# Fitting a minibinder to a helical face of a MarR regulator

The surface this binder covered was a patch of helices on a bacterial DNA-binding transcriptional regulator of the MarR family, where aromatic and aliphatic side chains lay among polar ones. Every structure and binding effect here came from computation, and none from measurement.

The target sequence: MEVESCINYMLSVSQNAVFQYFSQQLSVYNLTPAQYGILNCLWNESPLSPKQIGKKLHLEASTVSTILEKLQNNDLIERNIDPNNRRTIQVTPTQKAQNMKFSVETIVSNMNDYILGEFTNEEKEILSKVLLTIIRKHSKHSDK

The starting minibinder, 74 residues long: NNLNGPRGKLHLRQMIPYHQELLAETKDPDLRQVIREFIATLQRNLANGATEREWRRAVGEFMQETYRVRKRNQ

Predicted structure:
Amino acid sequence: MEVESCINYMLSVSQNAVFQYFSQQLSVYNLTPAQYGILNCLWNESPLSPKQIGKKLHLEASTVSTILEKLQNNDLIERNIDPNNRRTIQVTPTQKAQNMKFSVETIVSNMNDYILGEFTNEEKEILSKVLLTIIRKHSKHSDK
Amino acid sequence: NNLNGPRGKLHLRQMIPYHQELLAETKDPDLRQVIREFIATLQRNLANGATEREWRRAVGEFMQETYRVRKRNQ
């Protein structure tokens, strides 16, 4: 079996190539792919707790906390104590984050076209299904 | 495309104040010029009802030019 037949190596090399391209494209806004992930969650549904964000992104609480601190320092989110539950914080995107939303979403669309553009819609659907199945079965933060 | 509907036009308009603030925070004259040109492009695209392809090209060109300026200034 060649290393190219090992799913771990194929995913690792693929992810690294996509990550480098995405990071380069986002760098104009001082935004990382991880920060995009949290912003995307908040643009689709807000407010969210850090726990809800971690569940959606399959991230540990400490990782989410670190990313949220960086986003807050760049004025892209606000963290507020839930007035009805003082042990819970609610995360919302700022107007600055809303103002960059379309540019960032366009970067994602352009990246997907650059990476996947030579594939048919059927091939992209199969790829998405395979990756989502792996996440669902093997990620410790899987949706239940 | 939906870029010329009310929601699409709102999203395009929101980009202008973001990039105006980015321009205000940017000191590098070359990067300032790239941001100015992008703001002008955003304004033209809004006025002309730009297609999704034209919009993607505008964003792509902006990313390419800012990368070139930042790499040169390292």

The binder's first helix lay against target Y29 and the stretch from K96 to F102. Its third helix reached from target Q24 and V28 across to T106 and its neighbours. Each mutant was made from the best design so far, the baseline, and compared with it.

## 1. T66F and Y67L

The first mutant carried two replacements in the binder's third helix, where T66 rested on target V28 and Y67 on target Q24. The pair was predicted to be a large improvement, and it became the baseline.

F66 stayed on target V28, while L67 reached target Q25 and V28 as well as Q24. A fuller nonpolar cover for that valine probably helped, though neither replacement was tested alone.

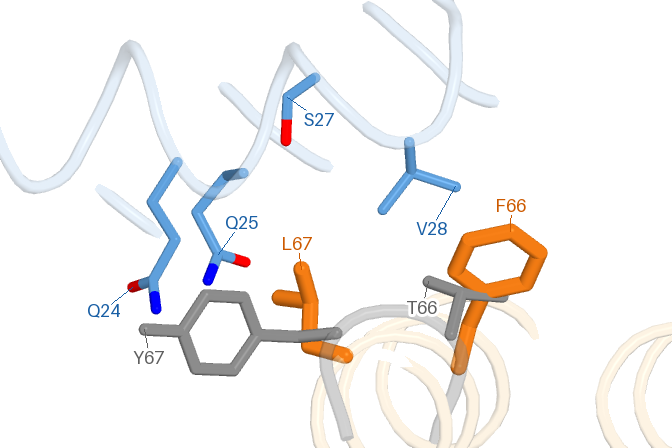
T66F and Y67L beside target Q24, Q25, S27 and V28, with old side chains gray, new ones orange and target residues blue. Each close-up shows one of several predicted models, with close polar atoms joined by dashes; the description keeps to bonds found in a majority of the models.

## 2. Y18A and G60S

Binder Y18, in the first helix, lay across target Y29, K96, N99 and M100, while G60, in the third, grazed target N110. Seemingly, this mutant's predicted affinity was about the same as the baseline's, so it was set aside.

A18 kept only target N99, and S60 hydrogen-bonded to target N110. Binder E21 and L22 picked up target K96 and Y29, respectively, perhaps making up for the missing ring.

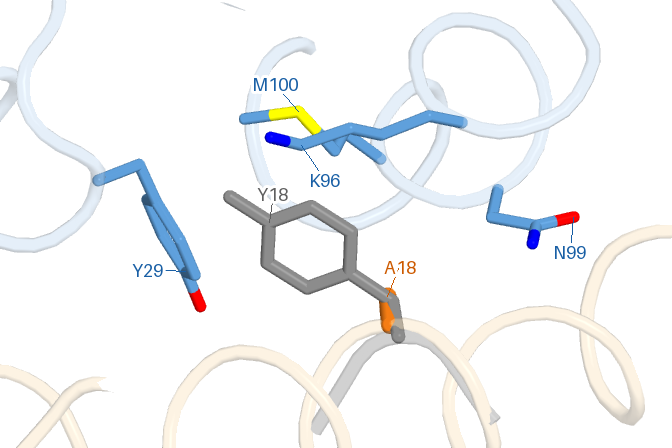
Y18A with target Y29, K96, N99 and M100.

## 3. H19Q and R70Y

Both old residues made hydrogen bonds: first-helix H19 to target Y29, against which it also leaned, and third-helix R70 to target S27. The prediction for H19Q with R70Y: a far worse binder.

The mutant could not be placed reliably on the target, so its contacts were unknown. Losing either hydrogen bond might have been costly.

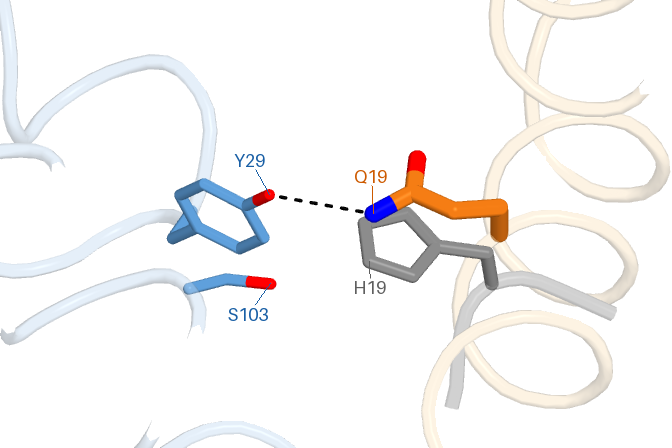
H19Q with target Y29 and S103.

## 4. F62R and F66Y

Binder F62 and F66, a turn apart on the third helix, both pressed against target V28. Replacing them with arginine and tyrosine was likely a large setback for predicted binding.

Y66 still met target V28, but R62 found no lasting partner, and binder L12 and V59 lost target F102. A charged side chain probably suited this greasy spot poorly, although the added hydroxyl at 66 may have contributed.

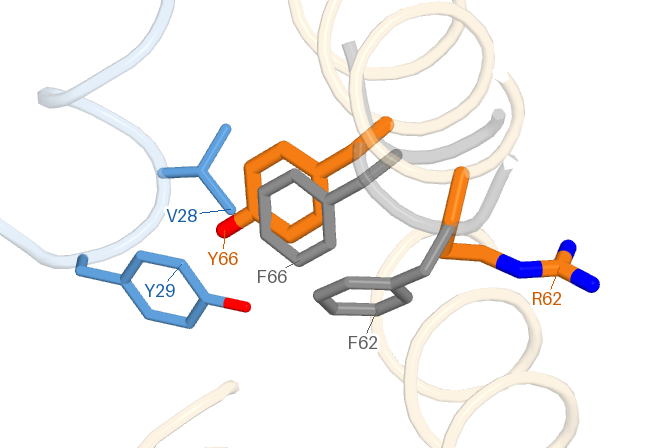
F62R and F66Y with target V28 and Y29.

## 5. P17E and M63W

Binder P17, in the first helix, only brushed target N99, while M63, in the third, nestled among target Q25, V28 and I107. Compared with the baseline's, this mutant's computed affinity appeared far lower.

Yet E17 hydrogen-bonded to target N99, and W63 to target Y29. The tryptophan also spread to target T106 and N110 while leaving Q25. Its bulk may have shifted the helices, since binder L12 and V59 came away from target F102.

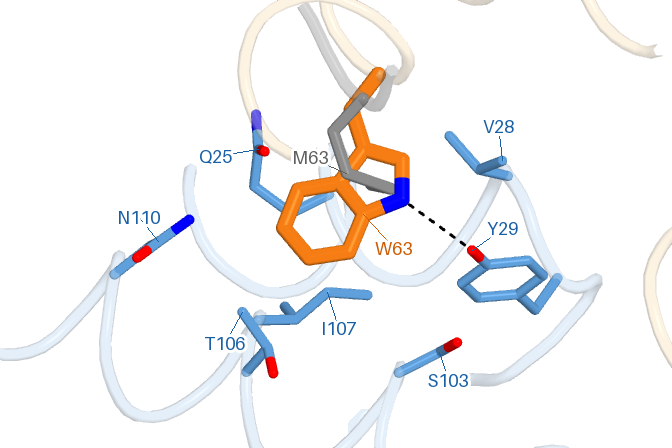
M63W among target Q25, V28, Y29, T106, I107 and N110.

## 6. Y18A

Here Y18A came alone, removing the binder ring that spanned target Y29, K96, N99 and M100. The modelled result: essentially no change in binding, and no change of baseline.

A18 retained target N99 and M100. Binder L22 met target Y29, while binder E21 and E25 engaged target K96, the latter through a salt bridge. The tyrosine looked dispensable, possibly because its neighbours could fill in.

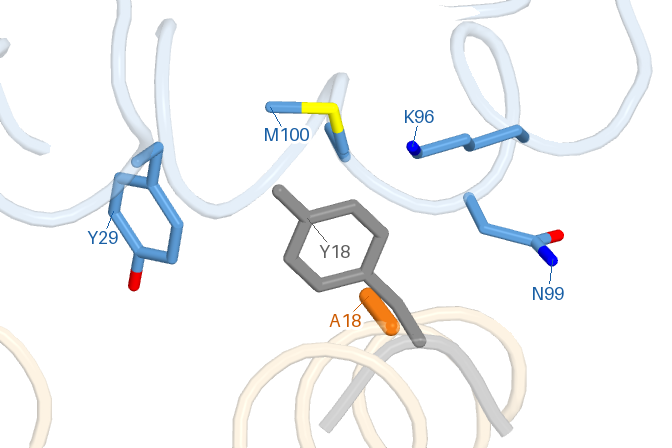
Y18A beside target Y29, K96, N99 and M100.

## 7. F62I and M63S

These replacements shrank adjacent third-helix residues: F62, which touched target V28, and M63, which touched target Q25, V28 and I107. Together they were expected to be a major setback.

Both new side chains fell almost out of reach of the target, and binder L67 lost target Q25. Hydrogen bonds appeared elsewhere, to target T106 and N110, but apparently could not repay the lost hydrophobic burial.

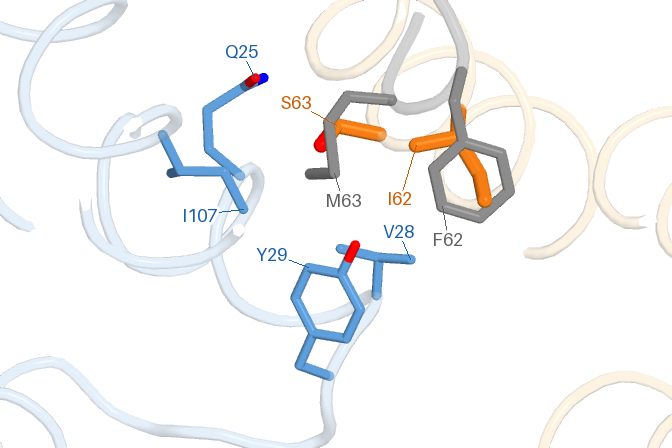
F62I and M63S with target Q25, V28, Y29 and I107.

## 8. M63I

This time binder M63, seated against target Q25, V28 and I107, changed alone to isoleucine. The mutant's predicted affinity was higher than the baseline's, and M63I was carried forward.

I63 kept those partners and added target Y29. Isoleucine is about as large as methionine but branched and less flexible, so it plausibly filled the space at a smaller cost in lost motion.

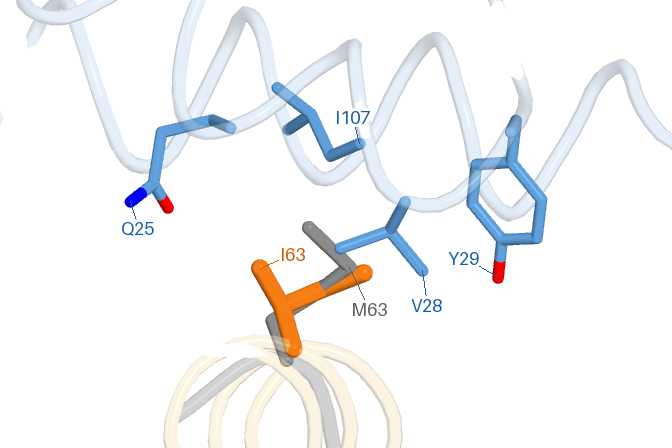
M63I with target Q25, V28, Y29 and I107.

## 9. H11V and E21D

In the binder's first helix, H11 lay against target K101, and E21 just skimmed target K96. The forecast for H11V with E21D: no real change in binding. The baseline stood.

V11 met target F102 instead, D21 had no persistent contact, and binder R56 gained a hydrogen bond to target S109. These exchanges may have been small or offsetting.

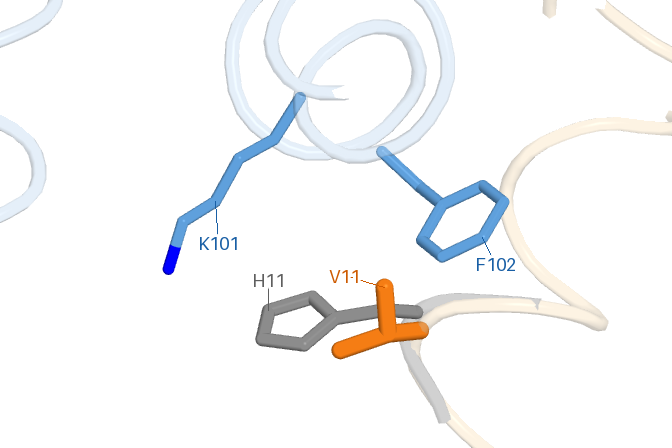
H11V with target K101 and F102.

## 10. P17A and W55A

Alanine replaced both first-helix P17, at the fringe of target N99, and third-helix W55, which leaned on target F102. The pair was likely an improvement in predicted binding, and both joined the baseline.

A17 remained marginal, and A55 still touched target F102. Binder H11 and E52 moved onto that ring as L3, L12 and V59 left it. These contacts did not clearly explain the gain. Alanine favors helices far more than proline does, so a steadier first helix was one possibility, and relief of crowding at 55 another.

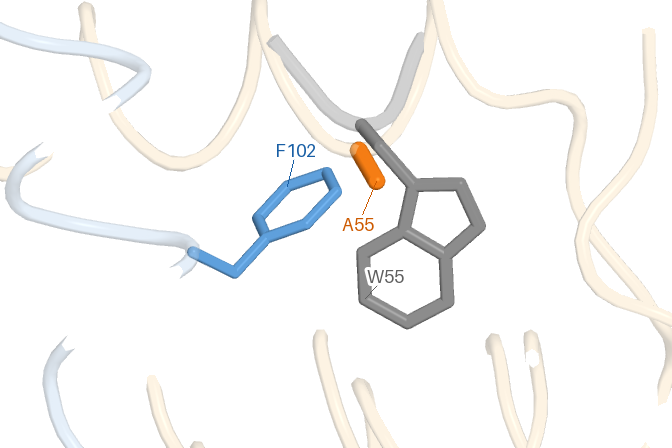
W55A beside target F102.

## 11. E52D and F62L

On the binder's third helix, E52 now touched target F102, and F62 covered target V28 and Y29. With both side chains trimmed, the modelled affinity seemed lower than the baseline's.

D52 scarcely reached target F102, and L62 kept only a glancing contact with target Y29. Each replacement preserved charge or hydrophobicity, so lost reach at either site was the likely trouble.

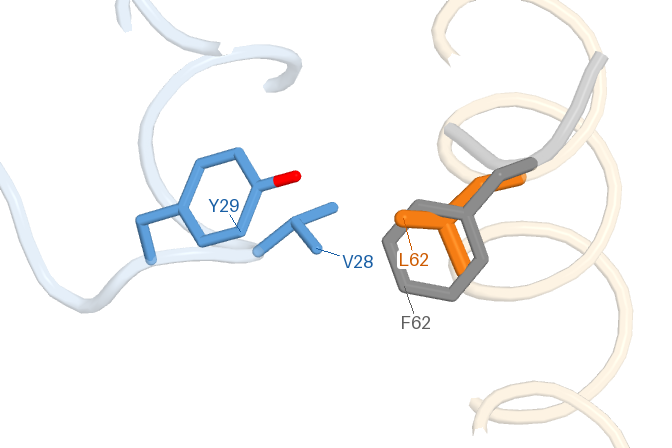
F62L with target V28 and Y29.

## 12. V59I and I63V

This mutant swapped two third-helix residues: V59, on target S103 and T106, and I63, on target Q25, V28, Y29 and I107. The computed verdict on the swap: binding about unchanged. It was not kept.

I59 gained target F102, though binder E52, A55 and R56 lost it, and V63 gave up target Y29. Gains and losses may have balanced, with both positions still branched and nonpolar.

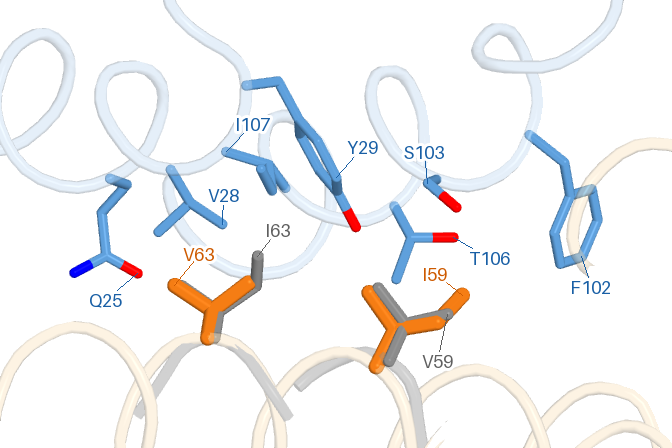
V59I and I63V with target Q25, V28, Y29, F102, S103, T106 and I107.

## 13. K71Y

Binder K71, near the end of the third helix, had no stable hold on the target. K71Y was predicted to be a wash, and the lysine stayed.

The tyrosine only grazed target Q24 and S27, probably sitting too far out to bury much surface.

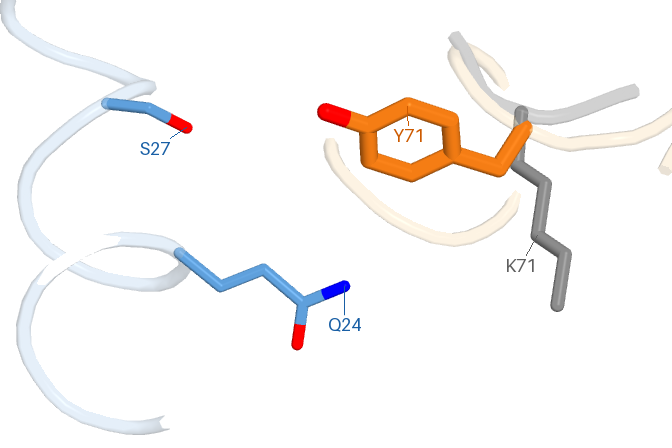
K71Y with target Q24 and S27.

## 14. R56K

Binder R56, in the third helix, lay along target F102 and T106 and hydrogen-bonded to the threonine. Seemingly, the lysine mutant's computed affinity roughly matched the baseline's, which was retained.

K56 kept contact with target T106 but lost the hydrogen bond, and both it and binder E52 left target F102. Those particular interactions apparently added little.

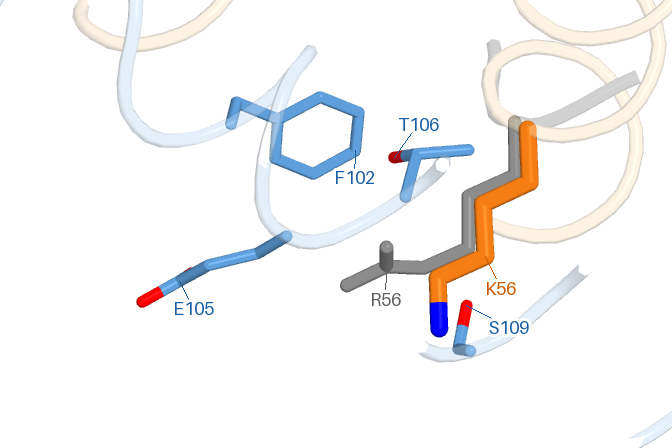
R56K with target F102, E105, T106 and S109.

## 15. V59L and F62V

In the middle of the binder's third helix, V59 sat on target S103 and T106, and F62 on target V28 and Y29. The expectation for V59L with F62V: a much worse binder.

L59 kept the same partners, whereas V62 made no sustained contact, and binder A55 and L67 lost target F102 and Q25, respectively. The missing ring was the likelier cause, although the leucine could not be cleared.

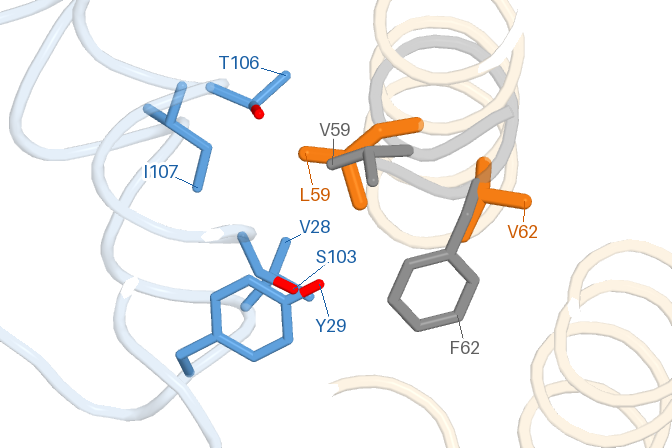
V59L and F62V with target V28, Y29, S103, T106 and I107.

## 16. E21W and V59Y

Aromatics replaced first-helix E21, which formed a salt bridge with target K96, and third-helix V59, which met target S103 and T106. The combination was likely a setback for modelled binding.

W21 touched target K96 without the charge pairing. Y59 extended to target Y29 and I107, hydrogen-bonding to that tyrosine and to the backbone of target S103. Meanwhile, binder E52, A55 and R56 lost target F102. Crowding, the missing salt bridge, or both may have outweighed the new bonds.

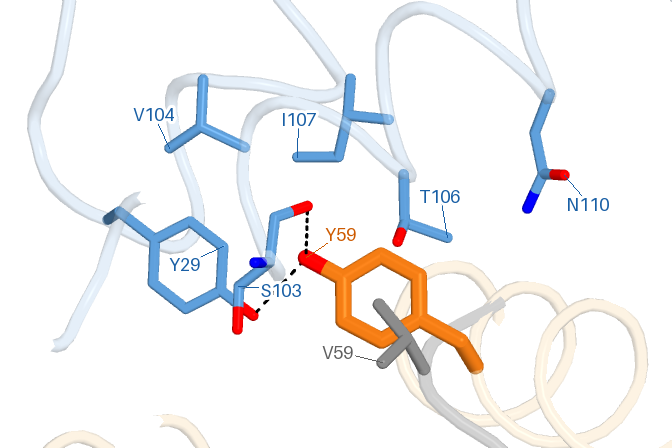
V59Y among target Y29, S103, T106 and I107.

## 17. Y18F

This replacement removed just the hydroxyl from binder Y18, which still lay over target Y29, K96, N99 and M100. The predicted affinity appeared level with the baseline's, and the tyrosine remained.

F18 preserved all those contacts, and binder E25 gained a salt bridge to target K96. The hydroxyl seemed unnecessary, in keeping with the earlier tolerance for alanine.

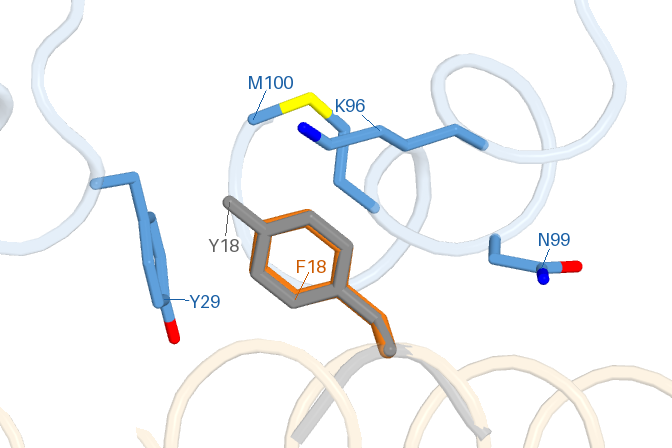
Y18F with target Y29, K96, N99 and M100.

## 18. G60Q

Binder G60, in the third helix, came only faintly into contact with target N110. G60Q, by prediction: no appreciable change in binding. It was not adopted.

Q60 settled against target N110, while binder I63 lost target Q25. As with the earlier serine, reaching this polar residue seemed to bring little net benefit.

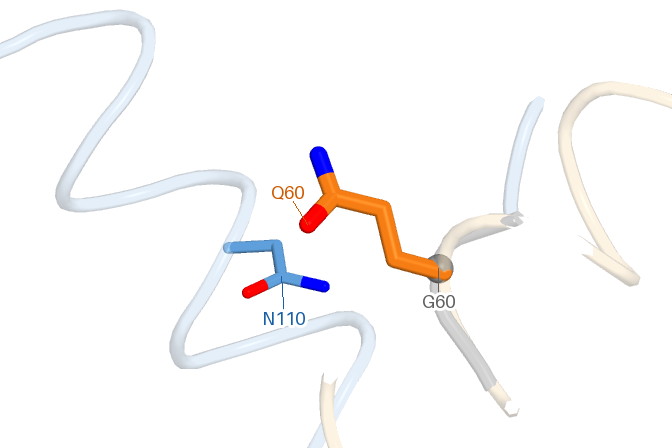
G60Q beside target N110.

## What the target wanted

The best design overall was mutant 10, carrying P17A, W55A, M63I, T66F and Y67L. It was predicted to bind far better than the start, with a confidently modelled interface.

Its sequence: NNLNGPRGKLHLRQMIAYHQELLAETKDPDLRQVIREFIATLQRNLANGATEREARRAVGEFIQEFLRVRKRNQ

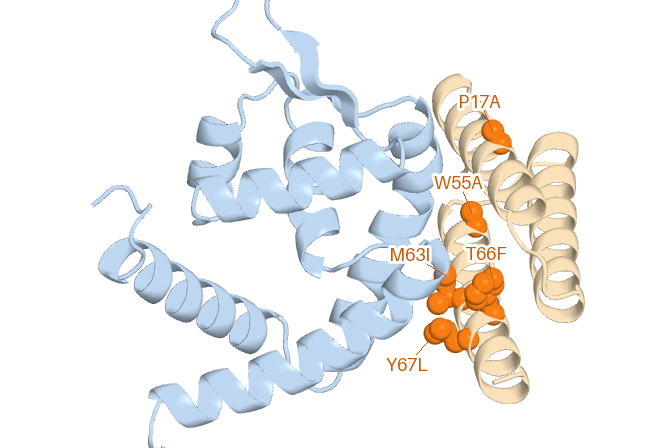
The whole final complex, with the target pale blue, the binder pale orange and side chains that differ from the start as orange spheres.

Above all, the predictions favored a close hydrophobic fit around target V28 and Y29, supplied by binder F62, I63, F66 and L67. The cleanest evidence was for a medium-sized, branched side chain at 63. Every mutant that lost F62 fared worse, which argued for keeping that ring, although each also carried another replacement.

Around that core, the predictions favored a compact aliphatic residue at binder position 59, facing target S103 and T106, and alanines at binder positions 17 and 55, tested as a pair. They also supported keeping binder H19 and R70, with their hydrogen bonds to target Y29 and S27, though these too were only changed together. Binder positions 11, 18, 56, 60 and 71 tolerated the replacements tried.

The choices to avoid, judging from paired replacements, were a charged or smaller residue at binder position 62, serine or tryptophan at 63, and tyrosine at 59. On this surface, the predictions favored a well-fitted nonpolar core over extra hydrogen bonds.